Engineer: The site on RimM, a ribosome maturation factor from Eubacteriales, mixes oily side chains with charges and exposed backbone. A binder has to cover the oily parts without burying polar groups unpaired. Ours is a 65-residue minibinder.

Target: MKQPYLECGKIINLHGFRGAVKMESYCDSPSVLAHLGTLWLREKESYRPVKVRHASVFRQFVIAELEGVESEDAANRLRGVTVYAAREDLPLKEGAFFIADLIGTPVRHADTGEAIGTLTDVTTGATADLYTVTLAGGGQALIPAVPAFVVRTDPDDAIYIRPIPGLLGEEAEK

Starting binder: NADALLLAFASKGNEAVDRPSDLREMRRAILEFIERIERSGANTPKVRLYLRILRRQLREVEARQ

The two are predicted to dock like this:
Amino acid sequence: MKQPYLECGKIINLHGFRGAVKMESYCDSPSVLAHLGTLWLREKESYRPVKVRHASVFRQFVIAELEGVESEDAANRLRGVTVYAAREDLPLKEGAFFIADLIGTPVRHADTGEAIGTLTDVTTGATADLYTVTLAGGGQALIPAVPAFVVRTDPDDAIYIRPIPGLLGEEAEK
Amino acid sequence: NADALLLAFASKGNEAVDRPSDLREMRRAILEFIERIERSGANTPKVRLYLRILRRQLREVEARQ
Repeated sequence: MKQPYLECGKIINLHGFRGAVKMESYCDSPSVLAHLGTLWLREKESYRPVKVRHASVFRQFVIAELEGVESEDAANRLRGVTVYAAREDLPLKEGAFFIADLIGTPVRHADTGEAIGTLTDVTTGATADLYTVTLAGGGQALIPAVPAFVVRTDPDDAIYIRPIPGLLGEEAEK
Repeated sequence: NADALLLAFASKGNEAVDRPSDLREMRRAILEFIERIERSGANTPKVRLYLRILRRQLREVEARQ
């Protein structure tokens, strides 16, 4: 079942003296995060909405004024907290996938169908992402998510890759 | 960890991998990540592992050119 709330940023510091917060963005751009009208905070197995009164982009960050967070003390208590967005509030182009939906997808060899491993992490990049695959035999492999390496992605089936010799090589220490 | 969302892929093409342009694309992508990691200055065990793997992959791609 797809998660109804997705991680979209993290509060990393206070901003000013009236309770504004500075956030890292996990979205395609900080603008996506800055345009969300409601953010969500996770409390064990539930999510609490927090209305965004104002938000603006500064470099790679978002500065936000959150309803109910109106003092330095209140903002400081949120330092380190991950913020979430409702799935329906996030833009997604046709043919694109949220990373959260890809995690856990089987990875197979495109030519042979051989099971290679499972996608366990994605590191975003400027022109391509980097897939971390936990190998069936142990260890990890890193696969740049470009057409030369990744032939097809279907989160309901598998991610199909075409490795070169050595791509799936070294064991990893955690 | 990857706390990311949005576009993991924009392309769904099933292009042939054996072409010389595919080898150049592989090389470019690997180099981009190596350079990005090196610029970050990070030196955690995860970063050191990633660099070792990426550098080996670079050698494999270059040997096929």

Analyst: The structures and binding changes all come from a computational model assessing predicted interfaces, with nothing measured. Each mutant is compared with the parent, the best design so far.

Engineer: Consider Ile53→Ala, in the binder's second helix. Does it raise, lower, or preserve binding?

Analyst: Lowers it, in the prediction. Alanine gives up most of a hydrophobic side chain, but neither version can be placed reliably on the target, so I cannot name a lost contact.

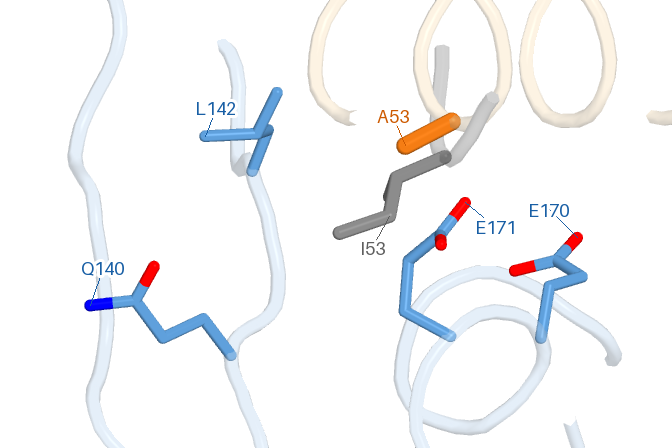
Ile53→Ala, with the old side chain gray, the new one orange, and target Gln140, Leu142, Glu170 and Glu171 blue. Each close-up shows one of several predicted models, with close polar atoms joined by dashes; only those that persist from model to model count as bonds in the text.

Engineer: What would you expect from Tyr50→Val, in the same helix?

Analyst: Expect weaker binding, likely. Valine lacks both ring and hydroxyl and is less suited to helices. With placement still uncertain, any of these could matter.

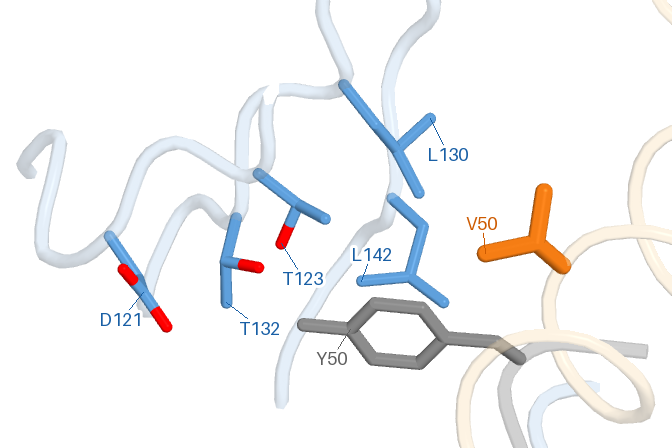
Tyr50→Val, with target Asp121, Thr123, Leu130, Thr132 and Leu142.

Engineer: How does the neighbouring Leu49→Ala mutant compare with the parent in affinity?

Analyst: It is predicted to fall short. The helix loses nonpolar surface, though there is no dependable complex to show what that surface does.

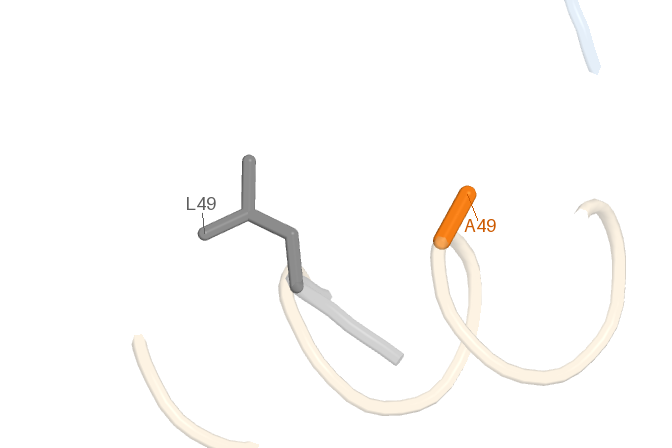
Leu49→Ala, with the parent overlaid on the mutant's pose and no target residue near enough to draw.

Engineer: Consider Leu54→His, also in the second helix. Which way does binding move?

Analyst: Down, in the model. A polar ring may be a poor substitute for leucine's hydrocarbon, but the contacts remain unresolved.

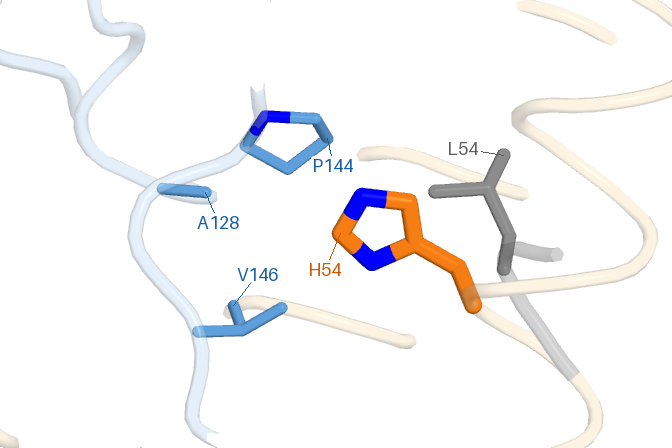
Leu54→His, with the parent overlaid on the mutant's pose beside target Ala128, Pro144 and Val146.

Engineer: What would you expect from Leu5→Ile + Leu54→Trp, changing both the N-terminal loop and that helix?

Analyst: Probably weaker binding, again without a trustworthy predicted placement. Both mutants with a ring at 54 lose, which may mean leucine fits better, but Ile5 could contribute here.

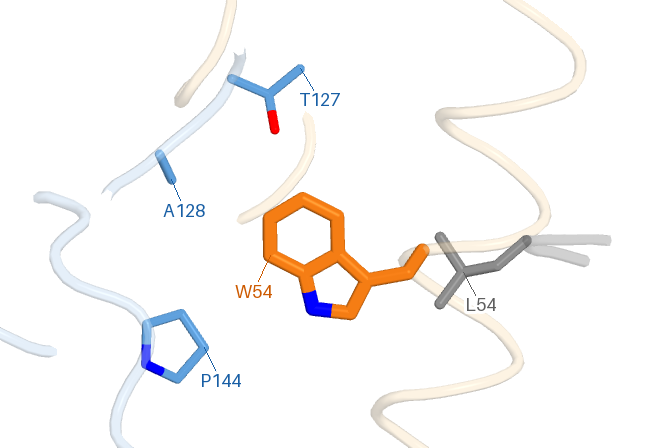
Leu54→Trp, with the parent overlaid on the mutant's pose beside target Thr127, Ala128 and Pro144.

Engineer: How does Tyr50→Phe compare with the parent?

Analyst: Its computed affinity falls short. Only the hydroxyl is removed, suggesting that the ring alone is insufficient, although these uncertain structures identify no partner for it.

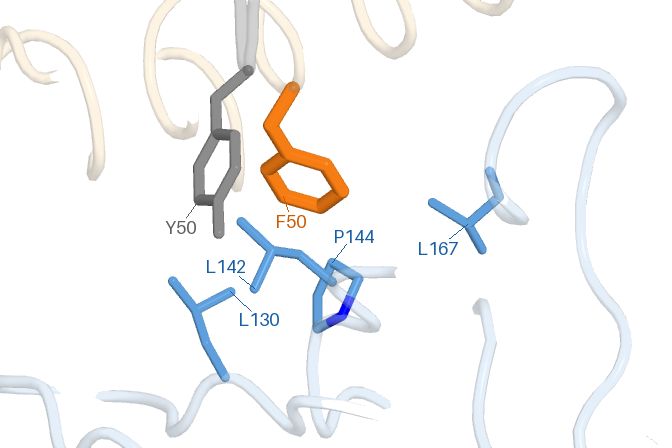
Tyr50→Phe, with the parent overlaid on the mutant's pose beside target Leu130, Leu142, Pro144 and Leu167.

Engineer: Consider Glu32→Ala, in the first helix. Does it raise, lower, or preserve binding?

Analyst: Raises it greatly, in the prediction, and this mutant becomes the parent. The binder now has a credible position, yet Ala32 makes no consistent target contact. The benefit may be indirect: alanine favors helices, and removing the carboxylate could relieve an unfavorable charge interaction.

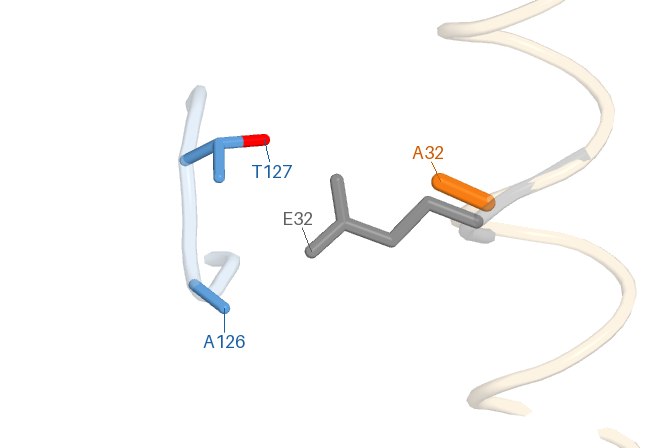
Glu32→Ala, with target Ala126 and Thr127.

Engineer: What would you expect if Ala2→Trp were added near the loop's beginning?

Analyst: Expect much weaker binding. Ala2 only grazes target Tyr26, and with tryptophan the binder's placement becomes uncertain. Perhaps this arrangement cannot accommodate the large indole ring.

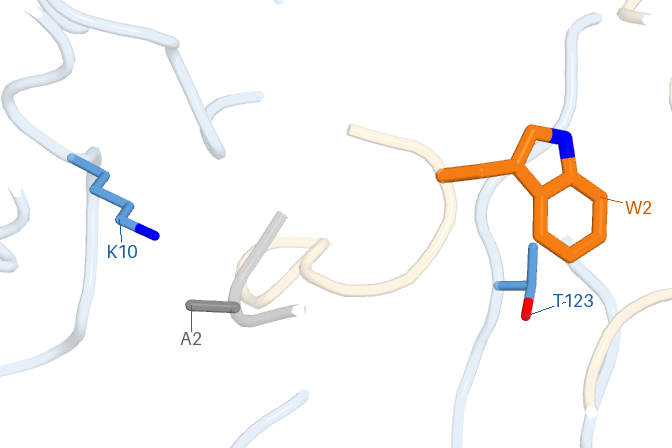
Ala2→Trp, with the mutant overlaid on the parent's pose beside target Lys10 and Thr123.

Engineer: How does Tyr50→Lys compare with the parent?

Analyst: It falls short in predicted affinity. Tyr50 hydrogen-bonds to target Thr132 and rests against Thr132 and Leu142. Lysine retains Leu142 but bonds to target Thr123 instead. Other contacts come and go, including the loss of binder Arg56's bond to the backbone of target Leu167. Together with valine and phenylalanine, this suggests the position needs both ring and hydroxyl.

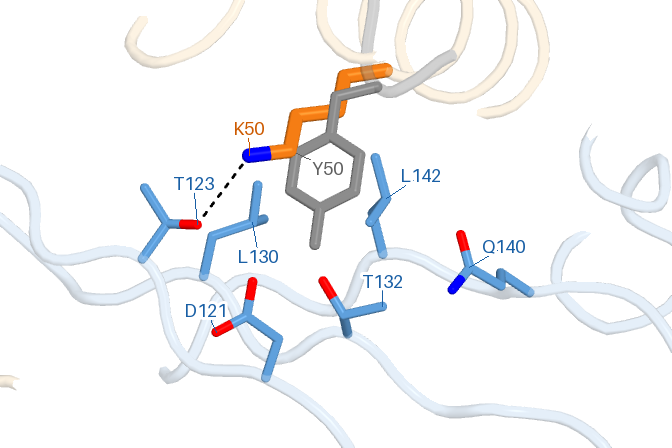
Tyr50→Lys, with target residues including Thr123, Thr132 and Leu142.

Engineer: Consider Met26→Ile, in the first helix. Does binding rise, fall, or hold?

Analyst: It falls, in the model. Both side chains meet target Ala148, Phe149 and Ile164, but the binder moves. Its loop gains contacts, while Ala29 leaves target Val146 and Val61 leaves target Ile164. Flexible methionine may seat the helices better than branched isoleucine.

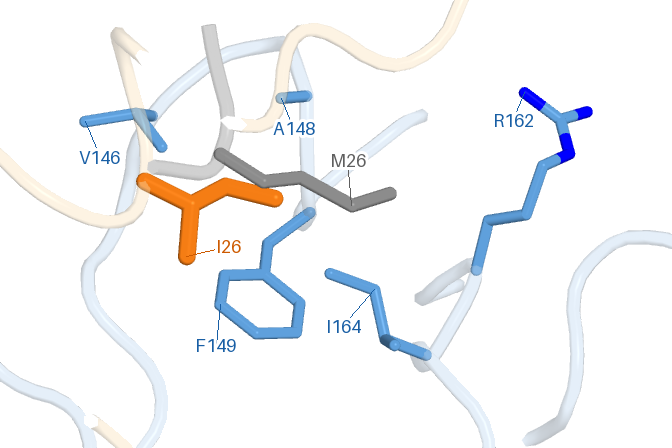
Met26→Ile, with target Val146, Ala148, Phe149, Arg162 and Ile164.

Engineer: What would you expect from Lys12→Met, in the loop?

Analyst: Expect far weaker binding. Lys12 has no persistent target partner in this parent, yet the mutant loses a reliable placement. The positive charge may matter, but the parent's contacts do not explain the drop.

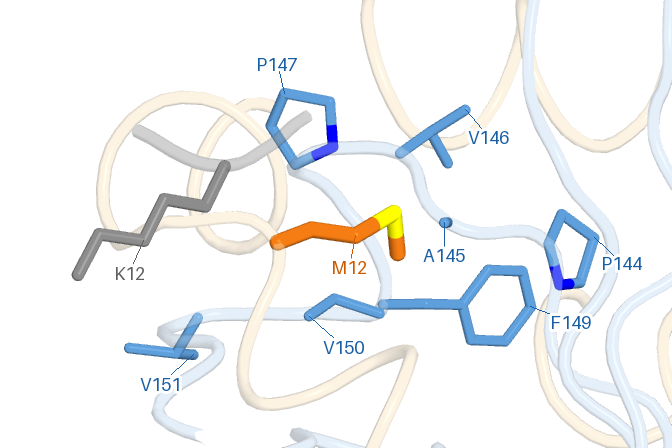
Lys12→Met, with the mutant overlaid on the parent's pose near target Pro144, Pro147, Phe149 and Val150.

Engineer: How does Phe9→Thr, also in the loop, compare?

Analyst: It is predicted to outperform the parent, and is carried forward. Phe9 only brushes target Phe97 and Asp129. In the repositioned binder, Thr9 hydrogen-bonds to target Asp28 through both backbone and side chain, and nestles against Asp28, Leu92, Phe97 and Phe98. A small polar residue seems more useful here than a ring with little to rest on.

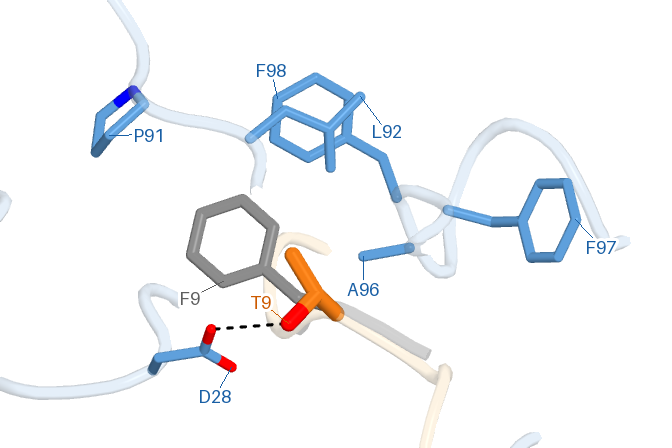
Phe9→Thr, with target residues including Asp28, Leu92, Phe97 and Phe98.

Engineer: Consider Leu6→Ile + Phe33→Ile, in the loop and first helix. What happens to binding?

Analyst: Predicted binding drops sharply, and the placement becomes unreliable. In the parent, Leu6 shares a backbone hydrogen bond with target Ala100, while Phe33 covers target Thr124, Gly125, Ala128, Asp129 and Leu130. Losing that broad ring is a plausible cause, but the mutations' effects cannot be separated.

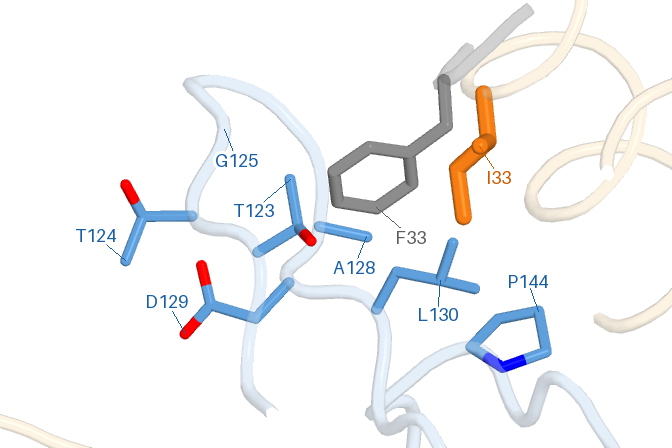
Phe33→Ile, with target residues including Thr124, Gly125, Ala128, Asp129 and Leu130.

Engineer: What would you expect from Leu7→Tyr + Ser11→Ala, both in the loop?

Analyst: Expect stronger binding, probably, so both join the parent. Leu7 lies against a patch including target Glu7, Tyr26, Leu90 and Phe98, pairing backbones with Tyr26. Tyr7 keeps only the packing against Glu7 and Tyr26. Meanwhile, where Ser11 skims target Gly95 and Asp129, Ala11 pairs backbones with target Phe97. The binder shifts, bringing its Glu60 against target Leu167. The gain may come from this overall rearrangement, and neither mutation earns sole credit.

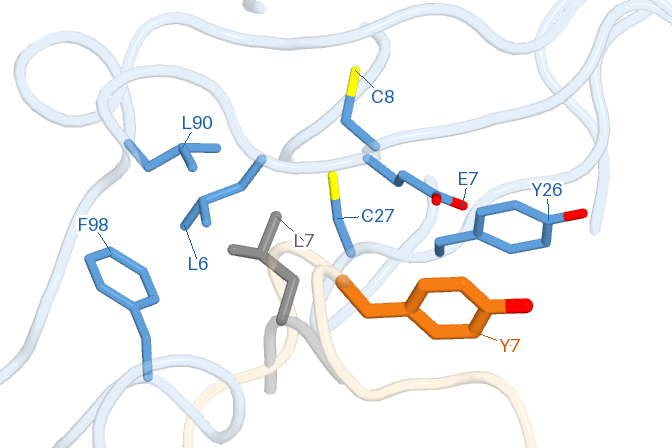
Leu7→Tyr, with target residues including Glu7, Tyr26, Leu90 and Phe98.

Engineer: How does Ala11→Trp + Arg64→Ile, in the loop and at the second helix's end, compare?

Analyst: It falls far short in computed affinity. Trp11 loses the backbone bond to target Phe97 and lies against Ala145 and Val150 instead. Ile64 still meets target Ile164 but lacks arginine's packing against Pro165 and its hydrogen bond to that residue's backbone. Either loss could be responsible.

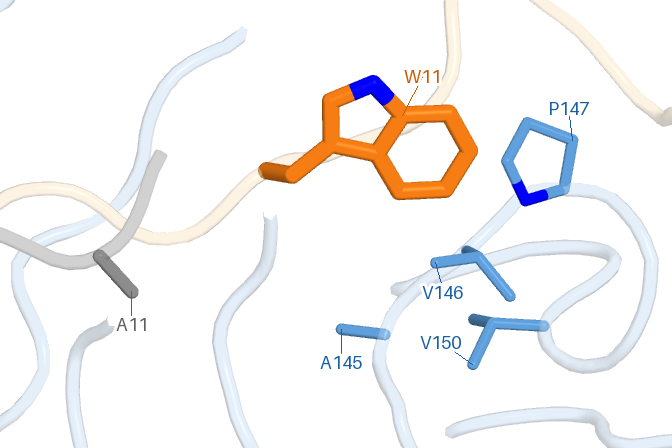
Ala11→Trp, with the parent overlaid on the mutant's pose beside target Ala145, Val146, Pro147 and Val150.

Engineer: Consider Ala4→Arg, in the loop. Does it raise, lower, or preserve binding?

Analyst: Lowers it greatly, in the prediction. Ala4 has no regular partner, whereas Arg4 leans on target Tyr26, and binder Glu60 loses target Leu167. Bringing in a charge without a counter-charge may be costly, though the contacts hardly explain so large a drop.

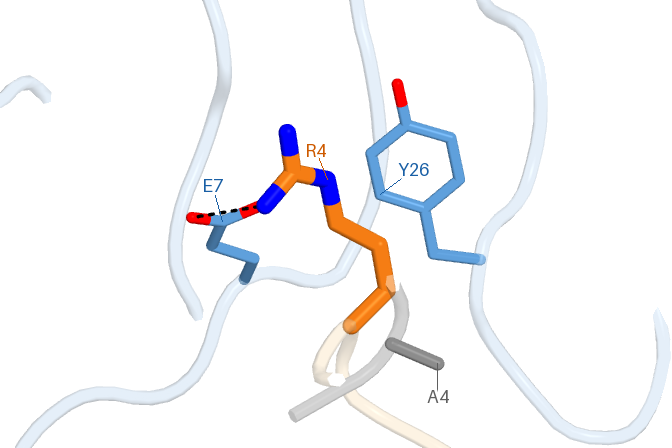
Ala4→Arg, with target Glu7 and Tyr26.

Engineer: What would you expect from the loop pair Ala4→Arg + Ala8→Thr?

Analyst: Expect roughly unchanged binding, so the parent stays. Arg4 now forms a salt bridge with target Glu7, and position 8 trades a glancing contact with target Tyr26 for one with Ile99. Binder Glu60 still loses target Leu167. Comparison with Arg4 alone shows that Thr8 offsets the penalty, perhaps by letting arginine reach an acid.

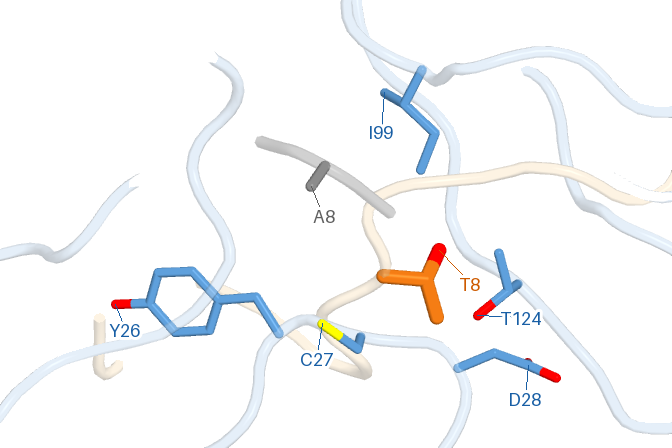
Ala8→Thr, with the parent overlaid on the mutant's pose near target Tyr26, Asp28 and Ile99.

Engineer: How does Tyr7→Gln + Tyr50→Gln compare with the parent?

Analyst: Its modelled affinity is far lower. Gln7 leaves target Glu7 and Tyr26 for Asp28, bonding to it through the binder's backbone. Gln50 keeps target Leu142 but loses Thr132. The binder moves and gains loop contacts without making up the deficit. This fits the earlier preference for Tyr50, although Gln7 may share the blame.

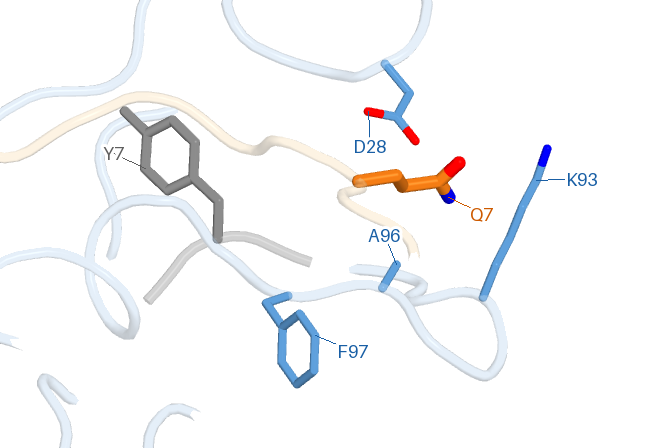
Tyr7→Gln, with the parent overlaid on the mutant's pose beside target Asp28, Lys93, Ala96 and Phe97.

Engineer: Consider Leu5→Lys, in the loop. Does binding rise, fall, or hold?

Analyst: It roughly holds, in the prediction, and the parent is retained. Leu5 has no lasting target contact, and Lys5 only skims target Asp28 and Phe97 as the binder shifts. Such slight involvement may explain the tolerance.

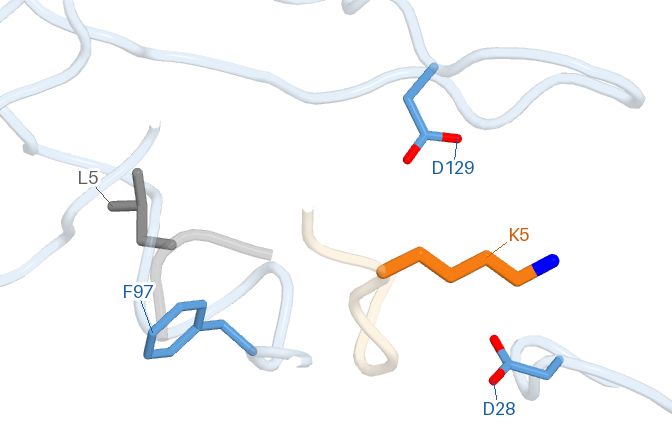
Leu5→Lys, with the parent overlaid on the mutant's pose beside target Asp28, Phe97 and Asp129.

Engineer: Which design is best overall?

Analyst: The one carrying Leu7→Tyr + Phe9→Thr + Ser11→Ala + Glu32→Ala. It is predicted to bind far better than the starting binder, with a confidently modelled interface.

Final binder: NADALLYATAAKGNEAVDRPSDLREMRRAILAFIERIERSGANTPKVRLYLRILRRQLREVEARQ

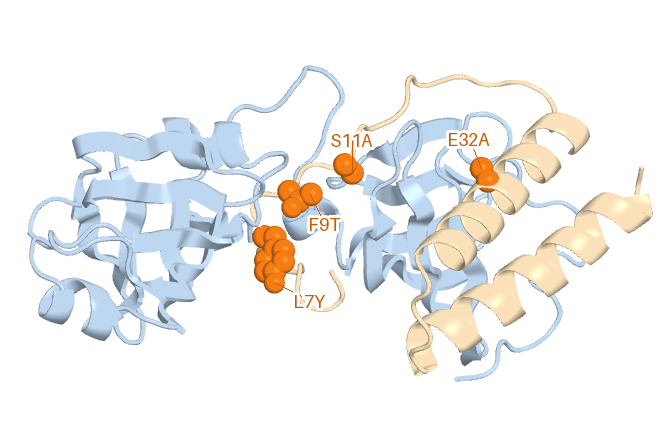
The final complex, with the target pale blue, the binder pale orange, and side chains that differ from the start as orange spheres.

Engineer: What does this target want from a binder?

Analyst: The predictions favor hydrophobic helix faces with polar groups around them. On the first helix, flexible Met26 and aliphatic Ile30 meet target Phe149, while aromatic Phe33 spreads over target Ala128, Asp129, Leu130 and Pro144. On the second, Tyr50, Ile53 and Leu54 gather around target Leu142, with the tyrosine also bonding to Thr132. Binder Lys46 pairs with target Asp121, and the long polar side chains of Arg56, Gln57 and Arg64 bond to target backbone.

In the loop, they favor Tyr7 against target Glu7 and Tyr26, with small residues at 9 and 11. In the final arrangement, Thr9 bonds to the backbones of target Tyr26 and Ile99, and Ala11 to that of Phe97. Binder Lys12 now forms a salt bridge with target Asp129, and binder Asp18 pairs with target Arg162. Back in the first helix, alanine is strongly preferred to glutamate at 32 despite having no steady partner.

The predictions argue against replacing Tyr50 or Lys12, trimming Leu49 or Ile53 to alanine, and putting isoleucine at 26 or histidine at 54. They also disfavor tryptophan at 2 and an unpaired arginine at 4, so a position with little target contact is not necessarily free to change.